# Editing a nanobody against an archaeal chagasin family inhibitor

The target is a chagasin family peptidase inhibitor (I42) from Archaea, possibly a single domain of the full protein.

Target sequence: MELTKGQTLNVTLEANPSTGYSWEVVELNNNILRQIGEPEYQQISNFTSEHPVVGAPVMQNFRFEIINTGQTTLKLVYRRPWEKDAAPSNNFSVDLVVR

Starting nanobody: QVQLQESGGGLVQPGGSLRLSCIASGRTFSVDQYGWFRQVPGKERTFVSGIWARSGYAYYVNSVKGRFTISRDRAKNTVYLQMNSLKPEDTAVYYCAAFAPGTGDDYWGQGTQVTVSS

Modelled complex:
Amino acid sequence: MELTKGQTLNVTLEANPSTGYSWEVVELNNNILRQIGEPEYQQISNFTSEHPVVGAPVMQNFRFEIINTGQTTLKLVYRRPWEKDAAPSNNFSVDLVVR
Amino acid sequence: QVQLQESGGGLVQPGGSLRLSCIASGRTFSVDQYGWFRQVPGKERTFVSGIWARSGYAYYVNSVKGRFTISRDRAKNTVYLQMNSLKPEDTAVYYCAAFAPGTGDDYWGQGTQVTVSS
């Protein structure tokens, strides 16, 4: 993935909050990327019902500012934050080239 | 940097109740989940209950469902664990935790002792 300094990188990943699982950043080069703001959550909804769905999936949004040129890998894992010794349930990786 | 301080532990008879409090301070806007965990000497710390900071959705280990209630007062930045119908097997040091998975940071309090004994 190719980017330029000053851009914002958004990573949006599906999660289910009822299980305690969430996406977690595990590899971030702070010389090239800076995470900005809080992670944002958006419920995936196309319902016309007045009854909310408990445990429905959501989208986690992670935002990063591109602060320097270079090459790096951004990695996130999907796990319960207290279960760091177990293999993650899922992972996300993207290779970045900033010009 | 999130700091957590638990309180409300003590000695109670079986069938009794206690309410634990956890005051959070610092960069709490980055916290996405709070949890209560407990530890018996010689054993690993185990999950009790969690709450999502924004939605308020709560979840529990099966052994405490219907007896314990986690809640949060956003104005006081405080997480509670209401423990009812306490049993001797609930005896442990209880820890409050805060999780910021966007940065991978975990924060833990120092713990509060709960003892359930006749």

All structures here are computed, so every effect on binding is a prediction rather than a measurement.

## Trial 1: Positions 29, 54, 55 and 106

With each chain numbered sequentially, the binder's edits are F to M at position 29, R to F at position 54, S to V at position 55 and D to N at position 106. Beforehand, F29 rests against target E38, R54 grazes target E38, P39 and Y41, S55 has no lasting contact, and D106 forms a salt bridge with target K84.

Predicted binding is stronger, and this variant becomes the template, the design on which further edits are made. F54 now lies against target Y41 and V55 against target Q43, while M29 only brushes target E38. N106 hydrogen bonds to the backbone of target P81, and target K84 finds a new partner in the backbone of binder G104. Added packing in the CDR2 loop may help, but no single edit can take the credit.

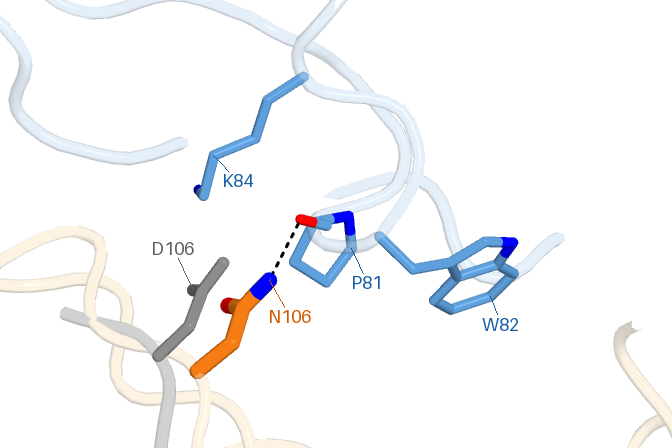
D to N at position 106, with the old side chain in gray, the new one in orange, and target P81, W82 and K84 in blue. In every panel, a dashed line is a polar contact in that particular model; the text follows the consensus of the predictions, so the two can differ.

## Trial 2: Positions 32, 33 and 99

This trial combines D to L at position 32, Q to S at position 33 and F to D at position 99. In the template, D32 hydrogen bonds to target Y41, Q33 to target G20 and S22, and F99 sits against target P81 and W82.

The calculation strongly disfavors the set and finds no reliable binding arrangement. Placing a charge against nonpolar proline and tryptophan rings is a plausible cause, though the two CDR1 edits could also contribute.

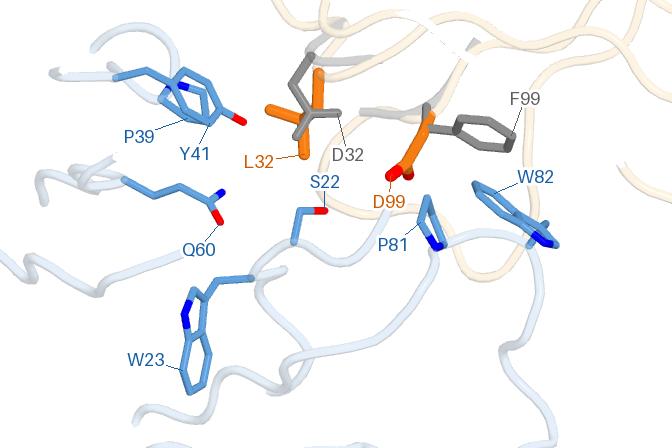
D to L at position 32 and F to D at position 99, laid onto the earlier pose beside target Y41, P81 and W82.

## Trial 3: Position 32

The edit is D to S at position 32, replacing the CDR1 aspartate that touches and hydrogen bonds to target Y41.

The variant is superior by the score, so S32 joins the template. Serine still contacts target Y41, although the hydrogen bond is gone. A small neutral residue may suit this spot because a carboxylate is costly to strip of water beside an aromatic ring.

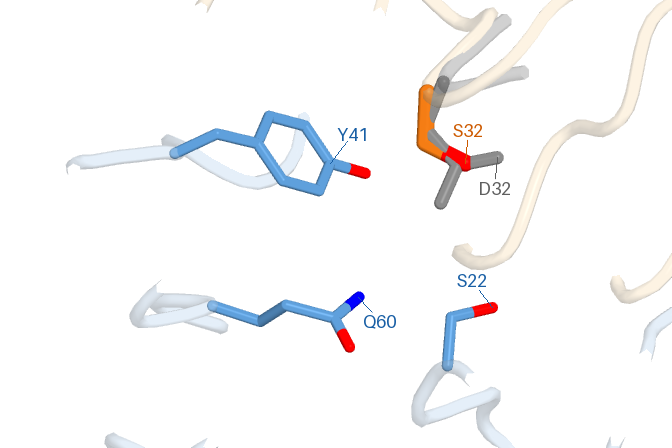
D to S at position 32, with target S22, Y41 and Q60.

## Trial 4: Position 52

Next is W to F at position 52 in CDR2. The tryptophan contacts target P17, S22, Y41 and V58, and hydrogen bonds to the backbone of that proline.

Predicted binding is much weaker, and W52 stays. Phenylalanine keeps much of the packing but loses the hydrogen bond and the contact with target V58. Elsewhere, binder R27, V55 and P101 lose interactions with target E38, Q43 and V25, respectively. The larger indole ring and its NH donor probably help seat the whole nanobody.

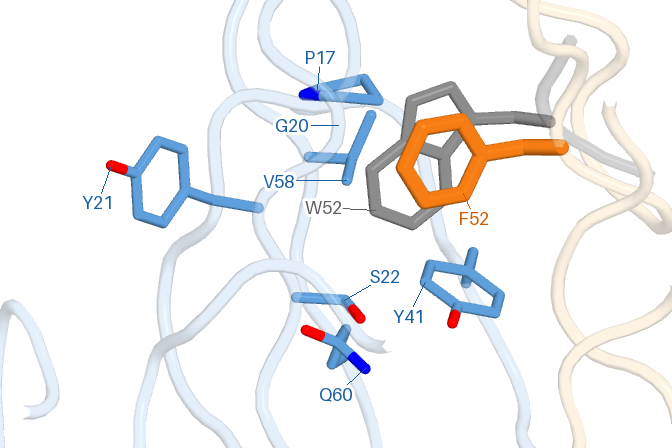
W to F at position 52, among target P17, S22, Y41 and V58.

## Trial 5: Position 106

Here the edit is N to A at position 106, where the CDR3 asparagine hydrogen bonds to the backbone of target P81.

It is predicted to be highly damaging and is dropped. The model cannot place the binder with confidence. Alanine's methyl group offers no hydrogen bonding, which suggests that a polar side chain matters at this site.

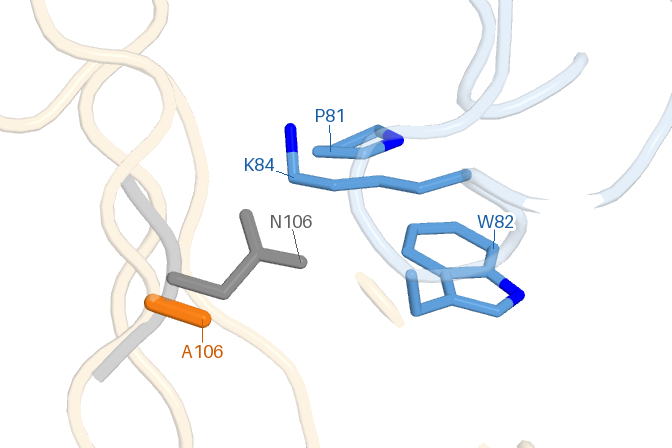
N to A at position 106, near target P81, W82 and K84.

## Trial 6: Position 59

The binder changes from Y to P at position 59. This CDR2 tyrosine lies along a target loop, touching S18 and G20.

By the score the variant is far inferior, so the template keeps Y59. No dependable complex emerges. Proline removes the aromatic surface, restricts the backbone and lacks an amide hydrogen, so lost contact and a distorted binder are both possible explanations.

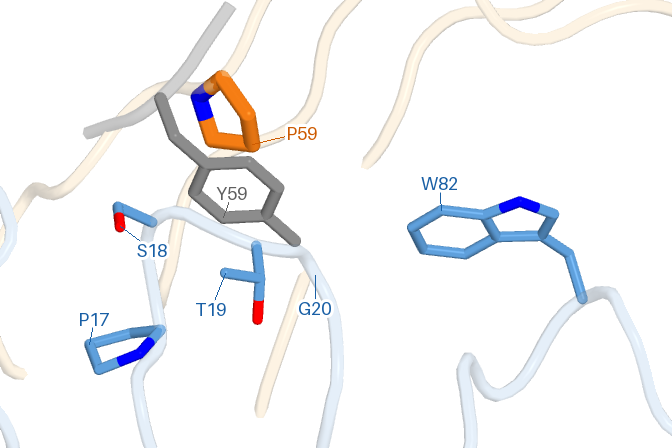
Y to P at position 59, beside target S18, T19, G20 and W82.

## Trial 7: Positions 27, 59, 99 and 101

The edits are R to K at position 27, Y to P at position 59, F to Y at position 99 and P to V at position 101. Binder R27 forms a salt bridge with target E38, Y59 touches target S18 and G20, and F99 meets target P81 and W82. Binder P101 rests on target E24 and shares a backbone hydrogen bond with target V25.

Together they are predicted to diminish binding sharply, and none is kept. The binder's placement is again uncertain. Since proline at position 59 has that effect alone, the result says little about the other edits.

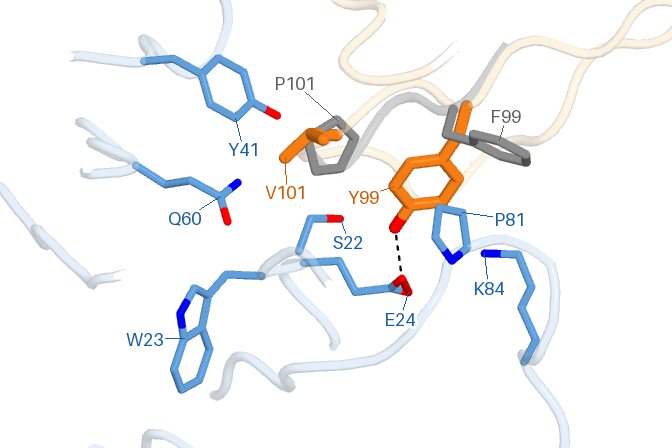
P to V at position 101 and F to Y at position 99, with target W23, E24, P81 and K84.

## Trial 8: Position 54

This trial makes one edit, F to L at position 54, where the binder's phenyl ring leans on target Y41.

The calculation favors it, and L54 is carried forward. Leucine has no persistent target contact, and binder V55 leaves target Q43. However, binder M29, W52 and P101 gain contacts with target E38, Q60 and P39, respectively. The local contacts do not explain the gain, which may come from a small resettling of the interface.

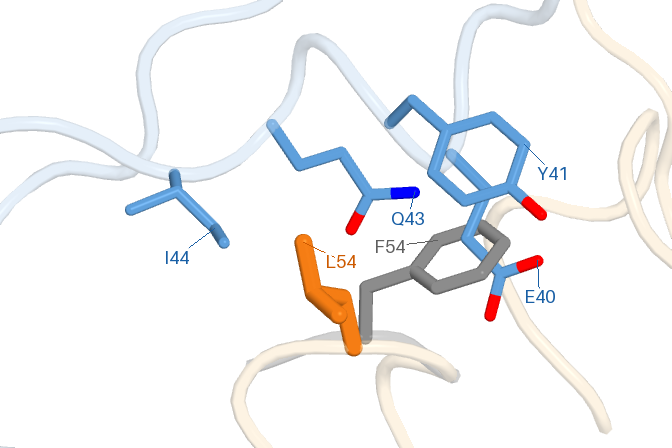
F to L at position 54, near target E40, Y41 and Q43.

## Trial 9: Position 106

The edit is N to V at position 106, removing the amide that bonds to the backbone of target P81.

Predicted binding is far weaker, leaving the template unchanged. As with alanine, there is no trustworthy bound structure. Extra nonpolar bulk does not appear to replace a polar group here.

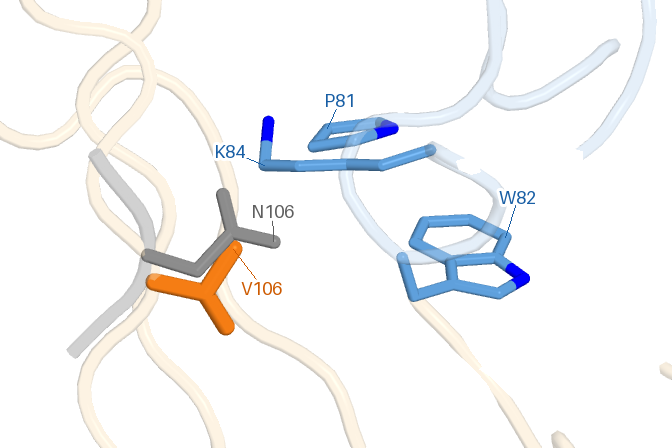
N to V at position 106, with target P81, W82 and K84.

## Trial 10: Positions 57, 59 and 102

Three edits arrive together: Y to L at position 57, Y to R at position 59 and G to T at position 102. Binder Y57 touches target P17, while Y59 spans target S18, T19, G20 and W82. Binder G102 skims target V25, Q35, P39 and F62.

The combination is heavily disfavored by the calculation and is discarded. The model settles on no convincing pose. Removing both aromatic rings from the target's P17 to G20 loop may be responsible, but the threonine's effect cannot be separated out.

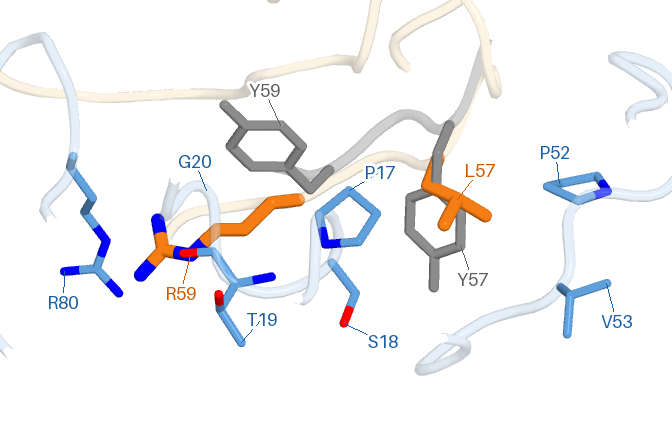
Y to L at position 57 and Y to R at position 59, with target P17, S18, G20 and R80.

## Trial 11: Positions 29 and 102

This trial pairs M to Q at position 29 with G to Y at position 102. The methionine contacts target E38, and the glycine makes only glancing contact with target V25, Q35, P39 and F62.

The pair is predicted to boost binding, and both edits enter the template. Q29 stays against target E38. Y102 nestles among target Q35, P39, F62 and F64 and hydrogen bonds to the backbone of target R63. Covering this largely nonpolar patch is a reasonable explanation, although neither edit is tested alone.

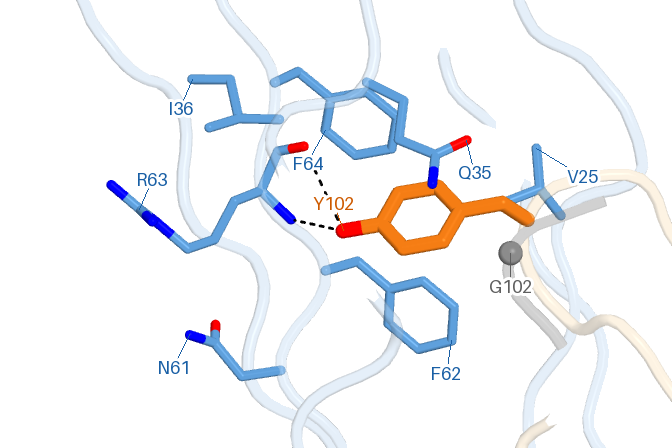
G to Y at position 102, beside target Q35, F62, R63 and F64.

## Trial 12: Positions 58 and 102

The edits are A to L at position 58 and Y to W at position 102. Binder A58 has no stable target contact, whereas Y102 touches target Q35, P39, F62 and F64 and bonds to the backbone of target R63.

This variant is markedly inferior by the score and is set aside. L58 still has no steady partner. W102 contacts target P39, Y41 and F62, giving up Q35, F64 and the hydrogen bond, and contacts shift in the binder's other loops. The bulkier ring may fit poorly, or the leucine may disturb CDR2 from within.

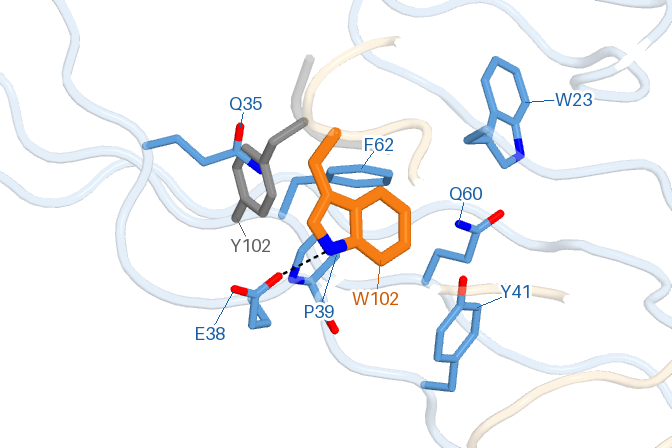
Y to W at position 102, with target Q35, P39, Y41 and F62.

## Trial 13: Position 99

The edit is F to G at position 99, whose ring in CDR3 sits against target P81 and W82.

A large drop in predicted binding follows, so F99 remains. No well-defined complex is found. Glycine probably leaves a gap beside the target's rings, and it may also make CDR3 too flexible.

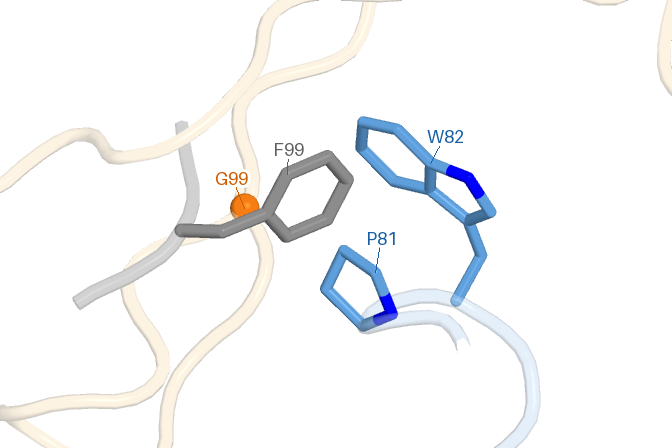
F to G at position 99, next to target P81 and W82.

## Trial 14: Positions 32, 54 and 102

This trial makes S to G at position 32, L to F at position 54 and Y to G at position 102. In the current template, S32 and L54 each touch target Y41 and hydrogen bond to it through their backbones. Binder Y102 covers the patch around target F62 and bonds to target R63.

The set is predicted to be advantageous and becomes the template. F54 lies against target Y41, while both glycines make only faint contact. Binder Q33 switches its hydrogen bond from target S22 to G20, and binder Y59 regains target W82. Binder Q29 and P101 lose their packing with target E38 and P39.

Two edits from earlier favored trials are reversed here, and the contacts do not readily explain the gain. Glycine at position 32 may let the loops settle differently, which would make the preferred residues at 54 and 102 depend on their surroundings.

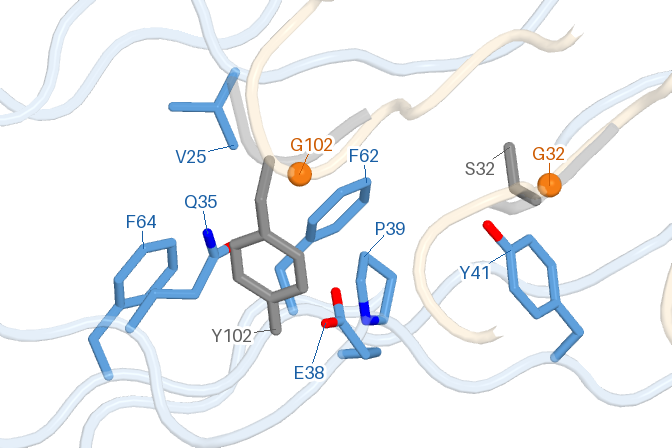
Y to G at position 102 and S to G at position 32, with target Q35, P39, Y41 and F62.

## Trial 15: Positions 30, 57 and 59

The edits are S to Q at position 30, Y to F at position 57 and Y to R at position 59. Binder S30 grazes target E38, Y57 contacts target P17 and S18, and Y59 covers target S18 to G20 and W82.

Predicted binding is much weaker, and the template stands. Q30 remains peripheral, while F57 keeps target P17 and trades S18 for Q43, V54 and G55. R59 hydrogen bonds to the backbone of target S18, but loses target W82 and comes close to target R80. Repulsion between the arginines and lost aromatic packing may outweigh the new bond.

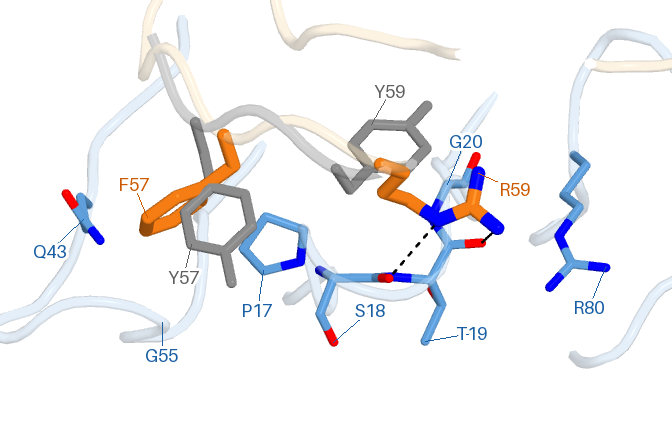
Y to F at position 57 and Y to R at position 59, near target P17, S18, Q43 and R80.

## Trial 16: Positions 30, 52 and 99

This variant carries S to K at position 30, W to T at position 52 and F to M at position 99. The serine lightly touches target E38. The tryptophan bonds to target P17 and contacts S22, Y41, V58 and Q60, and the phenylalanine meets target P81 and W82.

The edits are predicted to be severely damaging and are not retained. The model gives no reliable placement. Given the result with phenylalanine at position 52, the much smaller threonine is a likely contributor, perhaps compounded by losing the ring at 99.

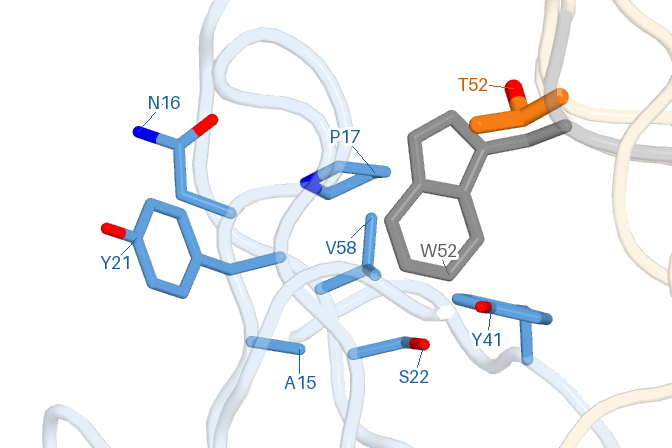
W to T at position 52, among target P17, S22, Y41 and V58.

## Trial 17: Positions 59, 101 and 102

The edits are Y to L at position 59, P to L at position 101 and G to N at position 102. Binder Y59 lies across target S18 to G20 and W82. Binder P101 touches target E24 and F62 and pairs with the backbone of target V25, while G102 skims the patch around target P39.

The calculation strongly disfavors this set, and none of it is carried forward. The bound arrangement is unresolved. Losing the tyrosine's broad face or the proline's hold on CDR3 shape could each explain the result.

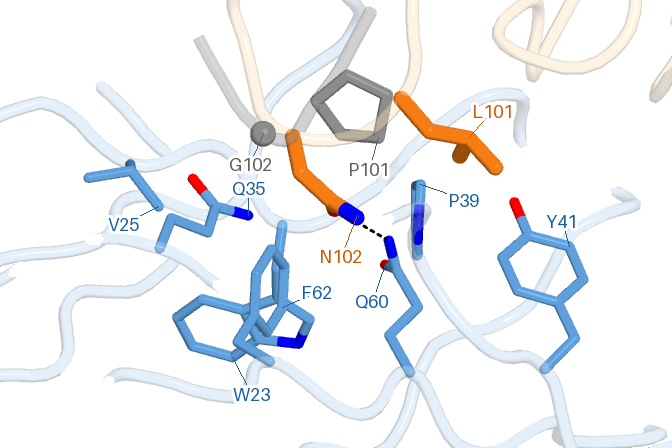
P to L at position 101 and G to N at position 102, with target V25, Q35, P39 and F62.

## Trial 18: Position 106

The edit is N to T at position 106, again replacing the asparagine that hydrogen bonds to the backbone of target P81.

Threonine is predicted to be tolerated, with essentially no change, and the template keeps N106. T106 only brushes target P81 and K84, and binder Q33 gains a hydrogen bond to target S22. The bond to target P81 therefore seems dispensable in this template. Threonine resembles valine in shape but carries a hydroxyl, so polarity may be what matters, though the two are tested in different templates.

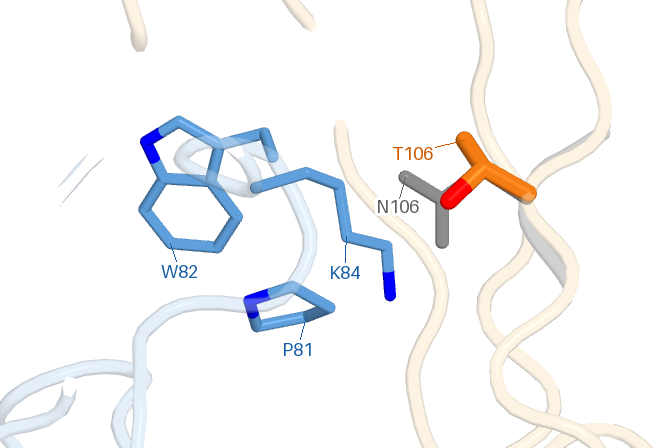
N to T at position 106, beside target P81, W82 and K84.

## What this target wants from a binder

The best design is the template from trial 14, which is far superior to the start by the score and has a confidently modeled interface. Its net edits are F to Q at position 29, D to G at position 32, R to F at position 54, S to V at position 55 and D to N at position 106.

Final nanobody: QVQLQESGGGLVQPGGSLRLSCIASGRTQSVGQYGWFRQVPGKERTFVSGIWAFVGYAYYVNSVKGRFTISRDRAKNTVYLQMNSLKPEDTAVYYCAAFAPGTGDNYWGQGTQVTVSS

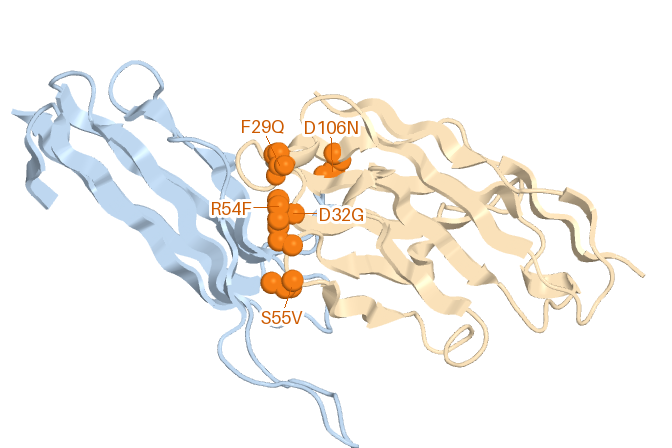
The whole final complex, with the target in pale blue, the binder in pale orange and side chains that differ from the start as orange spheres.

The predictions favor an aromatic core on the binder. Single edits support tryptophan at 52, between target P17 and Y41, and phenylalanine at 99, against target P81 and W82. Tyrosine at 59 covers the target's S18 to G20 loop, and every variant lacking it fares badly, although only proline is tried alone. Binder Y57 adjoins that loop, and framework F37 and F47 help enclose target W82.

Around this core, the modeled binder uses R27 for a salt bridge to target E38, Q33 for a hydrogen bond to target G20, and the backbones of P101 and G104 for bonds to target V25 and K84. The calculation prefers a small neutral residue at 32 and a polar one, asparagine or threonine, at 106. Depending on context, it accepts phenylalanine or leucine at 54 and glycine or tyrosine at 102.

The predictions argue against shrinking binder W52 or F99, placing proline at 59, or using alanine or valine at 106. Less directly, because the evidence comes from combined edits, they also discourage a negative charge at 99, tryptophan at 102 and a positive charge at 59 near target R80.